User: The target is the flagellar FliJ protein from Alcaligenaceae, and the binder is a nanobody.
Target sequence: MKANASLQTLVDLSQNKVDDAARHLQELRTERDAAHSQLDMLQTYRQDYAQRLLNVGQTGVTMANYHNFRRFIVTLDQAISQQNSVIQALEEKMEQGRQLWYGHLQRLKAYETLIDRRLQTQQVQQQRMEQRNSDEIAARLFTRSQTAY
Starting nanobody, the first reference: QVQLQESGGGTVQPGGSLKLSCSAAPELFSRGYAMGWFRQAPGQEREFVAGISGSDGSTYYADSVKGRFTISRDNAMNAVYLQMNSVKAEDTAVYYCAAARHVLLLAHGMGIDYWGQGTQVTVSS

Predicted complex (target, then binder):
Amino acid sequence: MKANASLQTLVDLSQNKVDDAARHLQELRTERDAAHSQLDMLQTYRQDYAQRLLNVGQTGVTMANYHNFRRFIVTLDQAISQQNSVIQALEEKMEQGRQLWYGHLQRLKAYETLIDRRLQTQQVQQQRMEQRNSDEIAARLFTRSQTAY
Amino acid sequence: QVQLQESGGGTVQPGGSLKLSCSAAPELFSRGYAMGWFRQAPGQEREFVAGISGSDGSTYYADSVKGRFTISRDNAMNAVYLQMNSVKAEDTAVYYCAAARHVLLLAHGMGIDYWGQGTQVTVSS
Repeated sequence: MKANASLQTLVDLSQNKVDDAARHLQELRTERDAAHSQLDMLQTYRQDYAQRLLNVGQTGVTMANYHNFRRFIVTLDQAISQQNSVIQALEEKMEQGRQLWYGHLQRLKAYETLIDRRLQTQQVQQQRMEQRNSDEIAARLFTRSQTAY
Repeated sequence: QVQLQESGGGTVQPGGSLKLSCSAAPELFSRGYAMGWFRQAPGQEREFVAGISGSDGSTYYADSVKGRFTISRDNAMNAVYLQMNSVKAEDTAVYYCAAARHVLLLAHGMGIDYWGQGTQVTVSS
């Protein structure tokens, strides 16, 4: 009883760590999803701008206009590259968070296994005591019946 | 419809401080637009002053204002601020709030989707 109560405290603490790690992973997932949405917005913008450049080429373009369009595309590609780096950093943090979460989960399972084994041991000991008590009572009852009137 | 509205302009002495505010439509914040400030002195082209990323809060500054100006973002108030410290006569200009899809586009003056109407800052004795 008292040993199982102490193990239950460790289970509860381990469960809190599992829950905290899962919450952090969900926060990171939300951030990663928002970063992907921004990447999609940038990629759509790039596609639209590339189409405008094709249209300008069909109607004629000055060297200054062409240079400005090229600079914009380079800058936009740099923004897309930066956004991909943000996503990659978030994915690395998520992998680290998954490893931490798994570690806490394994500790929780270990404590739960110990509780189960102690309960099984207590049940076997209780059954042995009950069998001895039953045997002892039967022996006493048998002795009395042989001596009764 | 007006997407950006500046406030806080006025007259300030050299070496003094002034804080500009830009109120933005909430969807610009929820969609993660980068926000920033440009300025235009009489007879000059509009120039980048400061920008802040909508995704990670990274900030960018023109060399002429580094260490003196600070940009900040308040997502709850849908506002961007420019704290101007140690102002100089050269800071006299109309200041415009701007929004772009990414802070690098903003910092290079490219792909600006929205402009404010401007607020005058005058640095004089």
Every structure and every binding result discussed here is computed, not measured. Gain, loss or no change from L105D together with D113G, both in CDR3?

Reply: A loss, and a large one, is predicted, so the reference stays as it is. Counting residues sequentially along each chain, the binder's Leu105 nestles among the target's Tyr45, Phe72, Thr75 and Leu76, while its Asp113 only grazes Tyr45. With both swaps in place, neither new residue is placed reliably. A charged Asp is probably a poor match for such a largely greasy pocket, though the pair can't be separated.

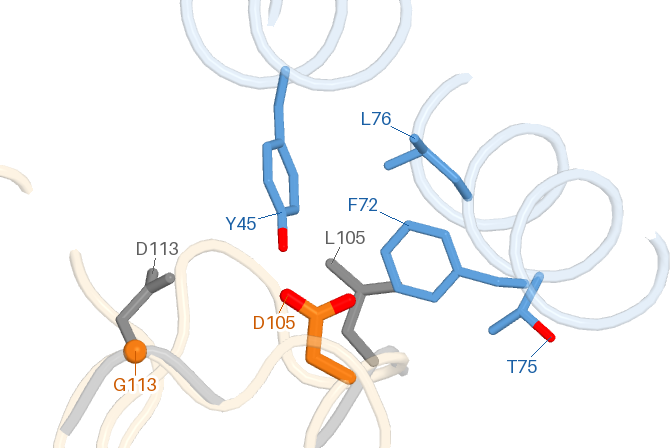
Close-up of L105D and D113G laid onto the earlier pose, with the old side chains gray, the new ones orange and the target's Tyr45, Phe72, Thr75 and Leu76 blue. Throughout, dashed lines are the polar contacts of just the one model drawn; the description keeps to bonds found in a majority of the models.

User: Claim: a candidate with G54Y in CDR2 and L104F in CDR3 is predicted to bind about as well as the reference. True or false?

Reply: False; it is predicted to bind far worse, and the reference is kept. The binder's Gly54 has no lasting contact with the target, but Leu104 lies against the target's Gln78, Ala79 and Gln82. Neither Tyr54 nor Phe104 settles into a dependable position. Phe is as greasy as Leu, so the shape of the side chain may matter at 104, but the bulky Tyr54 could share the blame.

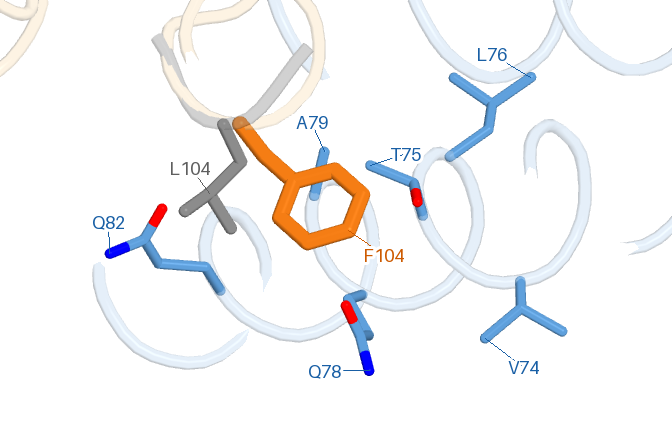
Close-up of L104F laid onto the earlier pose, with the target's Val74, Thr75, Leu76, Gln78, Ala79 and Gln82.

User: In terms of predicted binding, is G32Y, a single swap in CDR1, an improvement or a regression over the reference?

Reply: A regression, plain but not among the largest, so Gly32 stays. In the reference, the backbone of the binder's Gly32 hydrogen-bonds to the target's Gln38. The model can't place Tyr32 with confidence, so that bond can't be counted on. A likely reason is size: Gly has no side chain, and Tyr brings a large one to a spot where the backbone itself meets the target.

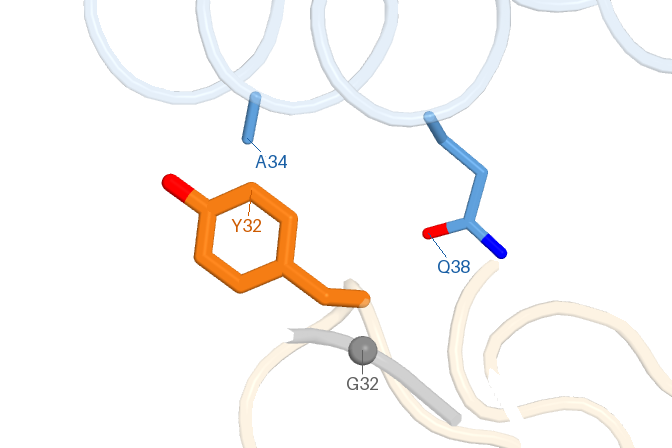
Close-up of G32Y beside the target's Ala34 and Gln38.

User: State how G54Q and L105F, made together, alter the predicted interaction.

Reply: It is strongly diminished, and the reference is unchanged. Gly54 again starts without a steady partner, whereas Leu105 fills the space by the target's Tyr45, Phe72, Thr75 and Leu76. Neither Gln54 nor Phe105 gets a trustworthy placement. Phe keeps the greasy character, so its different size and shape may be what the pocket resists. Position 54 changed too, so that remains a guess.

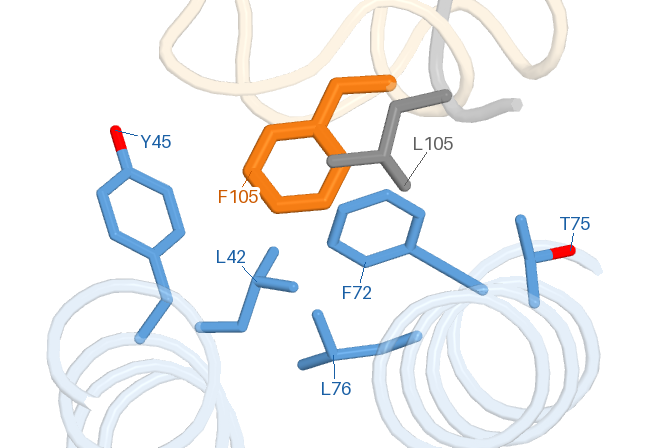
Close-up of L105F with the target's Leu42, Tyr45, Phe72, Thr75 and Leu76.

User: Could Y33L in CDR1 plus D56P in CDR2 boost the binder's predicted affinity for the target?

Reply: Yes, the pair is predicted to bind better, and this candidate becomes the new reference. The binder's Tyr33 had no stable contact; Leu33 now rests on the target's Met41. Asp56 merely brushed Val86, and Pro56 sits firmly against it. Both new contacts join nonpolar side chains, which plausibly helps, but nothing here shows how much each swap contributes.

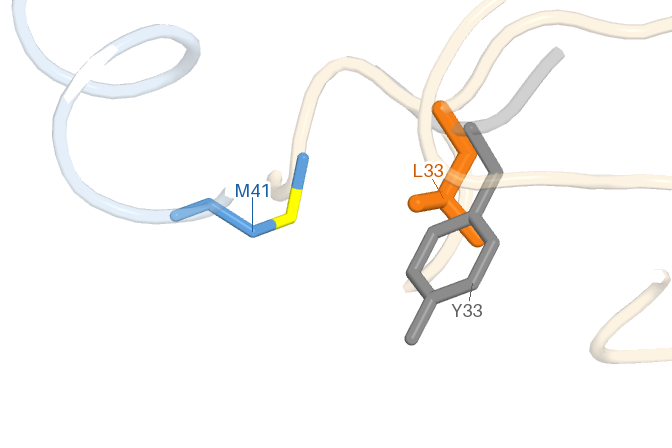
Close-up of Y33L next to the target's Met41.

User: Verdict on L33I with L104I, starting from that new reference?

Reply: Detrimental, by a large predicted margin; Leu33 and Leu104 both stay. Leu33 had been lying on the target's Met41, and Leu104 on Gln78, Ala79 and Gln82. Neither Ile is modelled in a reliable position. Leu and Ile are equally greasy and the same size, differing only in where they branch, so side-chain shape is the likeliest issue. Which of the two positions is the stricter can't be told from this pair.

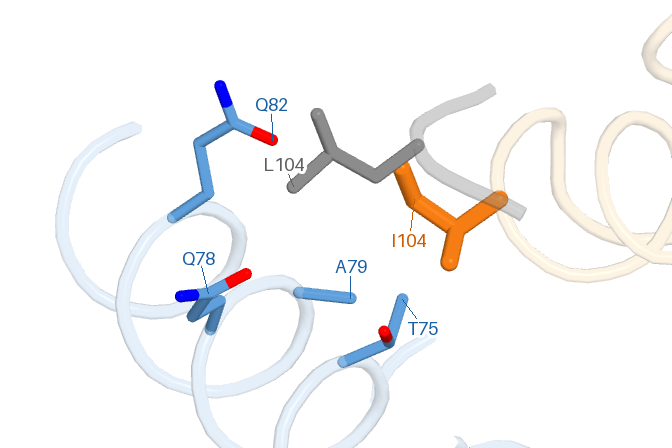
Close-up of L104I with the target's Thr75, Gln78, Ala79 and Gln82.

User: Gain, loss or no change from L105V and M110V, two CDR3 swaps that each shorten a side chain?

Reply: A large loss is predicted, and the reference stands. In it, the binder's Leu105 touches the target's Tyr45 and Phe72, and Met110 covers Arg71, Phe72 and Thr75. Neither Val is given a dependable pose. Val is still greasy but smaller than either residue it replaces, so it probably fills the space less well. The loss belongs to the pair.

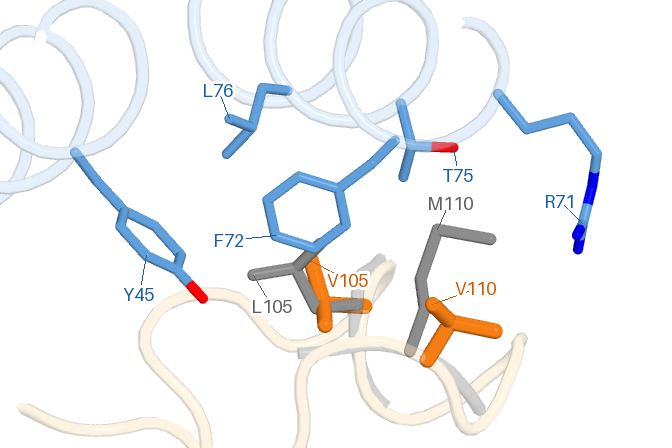
Close-up of L105V and M110V laid onto the earlier pose, with the target's Tyr45, Arg71, Phe72, Thr75 and Leu76.

User: Claim: adding G111L in CDR3 leaves the candidate and the reference about equal in predicted binding. True or false?

Reply: False; the candidate is predicted to bind better and becomes the reference. Gly111 only skimmed the target's Tyr45 and Phe72, while Leu111 packs against Tyr45, giving a greasy side chain where there was none. Other contacts shift as well. The backbone of the binder's Arg31 now hydrogen-bonds to Gln38, and Ser55 both bonds to and rests on the target's Glu31. In exchange, Leu33 leaves Met41, His102 drops its hydrogen bond to Gln82, and Leu105 moves off Phe72. The gains appear to outweigh those losses.

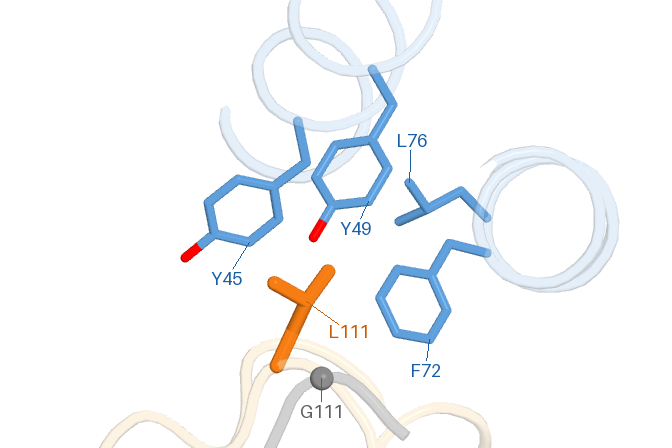
Close-up of G111L with the target's Tyr45, Tyr49, Phe72 and Leu76.

User: In terms of predicted binding, is the candidate with G32S and S55E an improvement or a regression over the reference?

Reply: A regression, and a large one; Gly32 and Ser55 are retained. Gly32 now only grazes the target's Ala34 and Gln38, but Ser55 hydrogen-bonds to the target's Glu31 and sits against it. Neither Ser32 nor Glu55 is placed with confidence. Glu55 would bring a negative charge towards the target's own negative Glu31, so repulsion is a reasonable suspicion. Ser32 may contribute too.

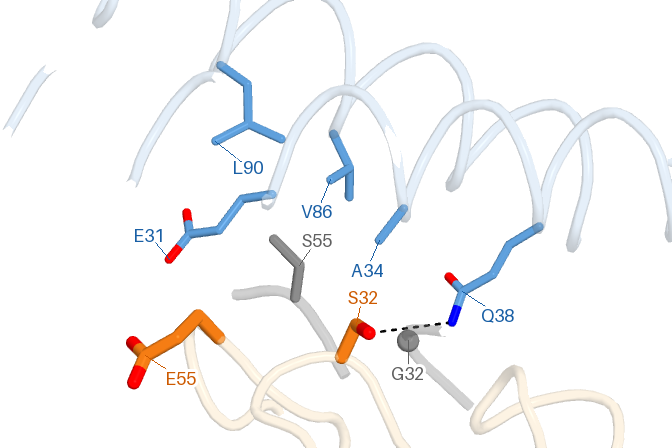
Close-up of G32S and S55E with the target's Glu31, Ala34, Gln38, Val86 and Leu90.

User: State how R31E and L33W, both in CDR1, alter the predicted interaction.

Reply: It is enhanced, and the candidate becomes the reference. Yet the contacts hardly change. The binder's residue 31 hydrogen-bonds to the target's Gln38 through its backbone, and does so as Arg or as Glu. Residue 33 just brushes Gln38, whether Leu or Trp. The listed contacts therefore don't explain the gain, and there is no way to say which swap brings it.

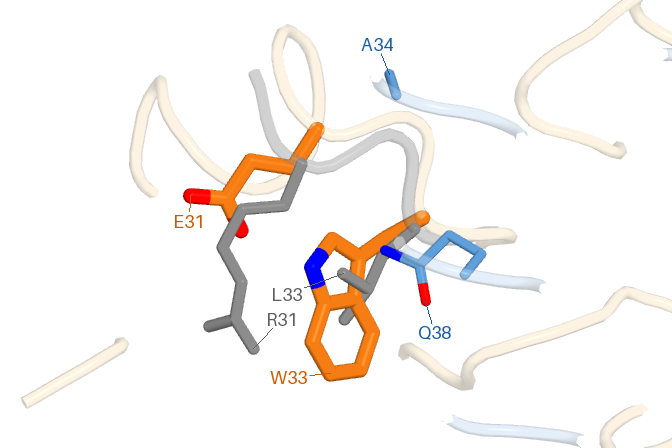
Close-up of R31E and L33W near the target's Ala34 and Gln38.

User: Could S30Y in CDR1 and D113K in CDR3 boost the predicted binding?

Reply: No, it likely stays level, so the swaps are not carried forward. Residue 30 skims the target's Ala34 both as Ser and as Tyr. Asp113 had come to hydrogen-bond with the target's Tyr45, and Lys113 holds no steady contact. Losing that bond may cost little, or Tyr30 may make up for it; the pair can't distinguish the two.

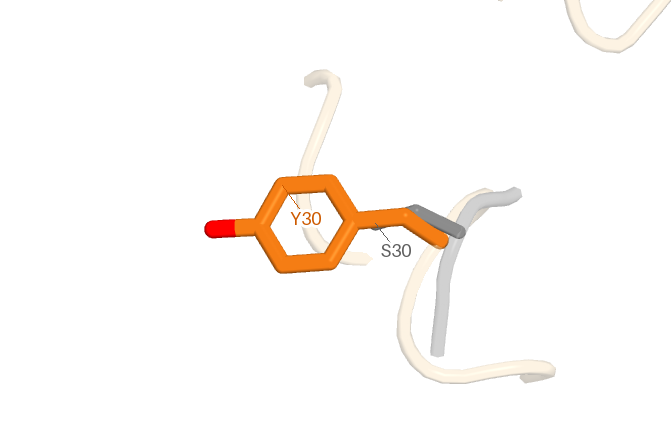
Close-up of S30Y, where no target residue is close enough to be drawn.

User: Verdict on W33S in CDR1 with R101K in CDR3?

Reply: Detrimental, with a large predicted drop, and the reference remains. The binder's Arg101 hydrogen-bonds to the target's Gln38 and lies across Met41, Leu42 and Tyr45; Lys101 keeps only Tyr45. Residue 33 brushes Gln38 before and after. Gly32 gains a backbone hydrogen bond to Gln38, but His102 loses its bond to the backbone of Ala79 and its contact with Gln83, and Asp113 loses its bond to Tyr45. Lys is positive like Arg, so charge alone seems not to be enough at 101, although Trp33 was removed at the same time.

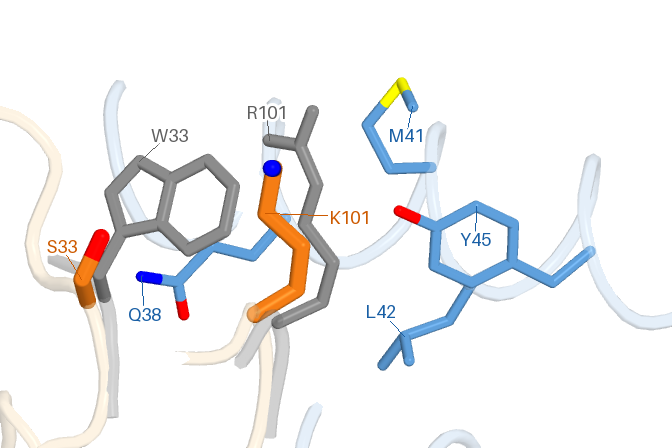
Close-up of W33S and R101K with the target's Gln38, Met41, Leu42 and Tyr45.

User: Gain, loss or no change from H102V alone?

Reply: A large loss is predicted, so His102 stays. His102 touches the target's Leu42, Ala79, Gln82 and Gln83, and its side chain hydrogen-bonds to the backbone of Ala79. Val102 turns to Gln38, Met41 and Leu42 instead. Leu105 picks up Leu42, but Arg101 loses its bond to Gln38 and its packing on Tyr45, and Asp113 loses its bond to Tyr45. The simplest inference is that Val's side chain can't form hydrogen bonds, so it can't replace what His does here.

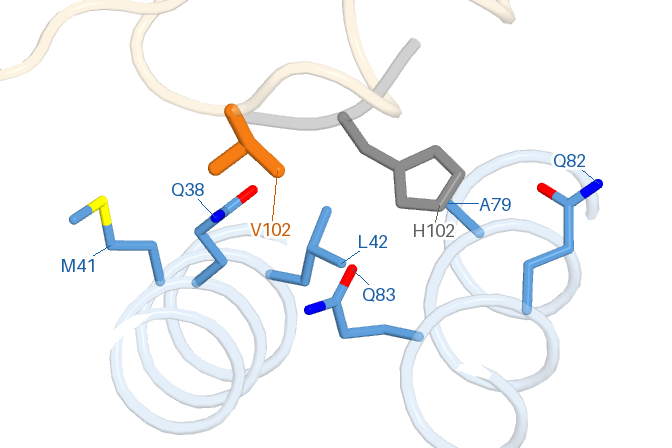
Close-up of H102V with the target's Gln38, Met41, Leu42, Ala79, Gln82 and Gln83.

User: Claim: R101K by itself, with Trp33 left in place, gives a candidate predicted to bind about as well as the reference. True or false?

Reply: False; it is predicted to bind far worse, and Arg101 is kept. This isolates the swap: losing Arg101 is enough for a large drop even with Trp33 present. Lys101 still reaches the target's Met41 and Tyr45 and hydrogen-bonds to Tyr45, but it gives up Gln38 and Leu42. Gly32's backbone picks up a bond to Gln38, while His102 leaves Gln83 and Asp113 again loses Tyr45. With the charge unchanged, Arg's larger, flatter end group is probably what Lys can't match.

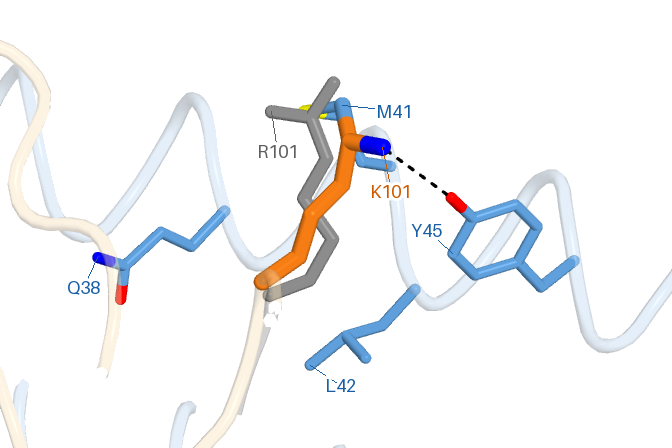
Close-up of R101K with the target's Gln38, Met41, Leu42 and Tyr45.

User: In terms of predicted binding, is E31M with W33S an improvement or a regression over the reference?

Reply: A regression, again large, and the reference is unchanged. Met31 keeps the backbone hydrogen bond to the target's Gln38, and Ser33 brushes Gln38 just as Trp33 did. The differences lie further off: Arg101 loses its bond to Gln38, Leu111 its packing on Tyr49, and Asp113 its bond to Tyr45. Why swaps in CDR1 should disturb CDR3 isn't clear from the contacts, and the two can't be judged separately.

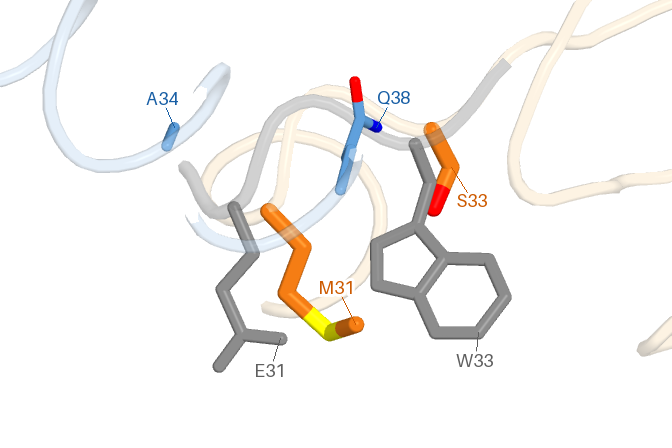
Close-up of E31M and W33S near the target's Ala34 and Gln38.

User: Which design stands as the overall best, and how does it compare with the start?

Reply: It is the reference that came out of R31E and L33W. Relative to the start it carries R31E, Y33W, D56P and G111L, and it is predicted to bind far better, with moderate confidence in the modelled interface.
Best design: QVQLQESGGGTVQPGGSLKLSCSAAPELFSEGWAMGWFRQAPGQEREFVAGISGSPGSTYYADSVKGRFTISRDNAMNAVYLQMNSVKAEDTAVYYCAAARHVLLLAHGMLIDYWGQGTQVTVSS

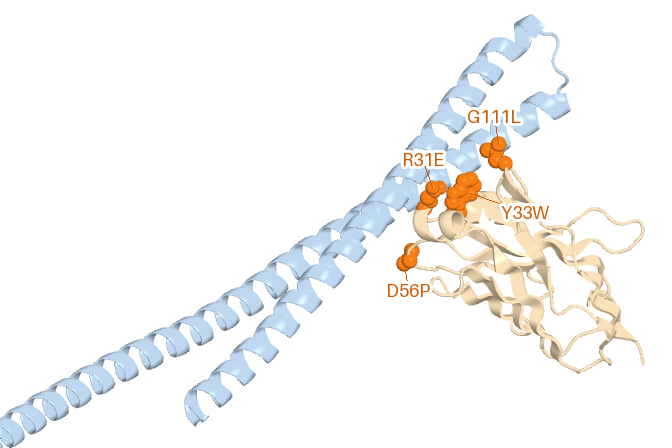
The whole complex, with the target pale blue, the binder pale orange and the side chains that differ from the start shown as orange spheres.

User: What, then, does this target want from a binder?

Reply: The predictions favor a CDR3 that lays greasy and hydrogen-bonding side chains across the target's helices. Arg101 and His102 have the clearest support, since each was swapped alone with a large predicted loss: keep Arg for Gln38, Met41, Leu42 and Tyr45, and His for Ala79 and its neighbors. Leu is favored at 104 and 105, where Phe and Ile, and Phe, Val and Asp, respectively, all came with large losses, though always beside a second swap. Met110 looks worth keeping on the same limited evidence. Leu111 is better supported, because filling that spot against Tyr45 helped on its own.

Elsewhere, position 32 favors Gly: Tyr alone was worse, and Ser failed in a pair. Ser55 suits the target's Glu31, and a negative charge there is best avoided. Pro56 and the pairing of Glu31 with Trp33 in the binder came with gains, but their separate shares are unknown. Position 113 may be more forgiving, as Lys there, alongside Tyr30, left predicted binding level. Above all, the predictions warn against putting charge into the greasy pocket around Phe72, and against assuming that a similar residue will do the same job.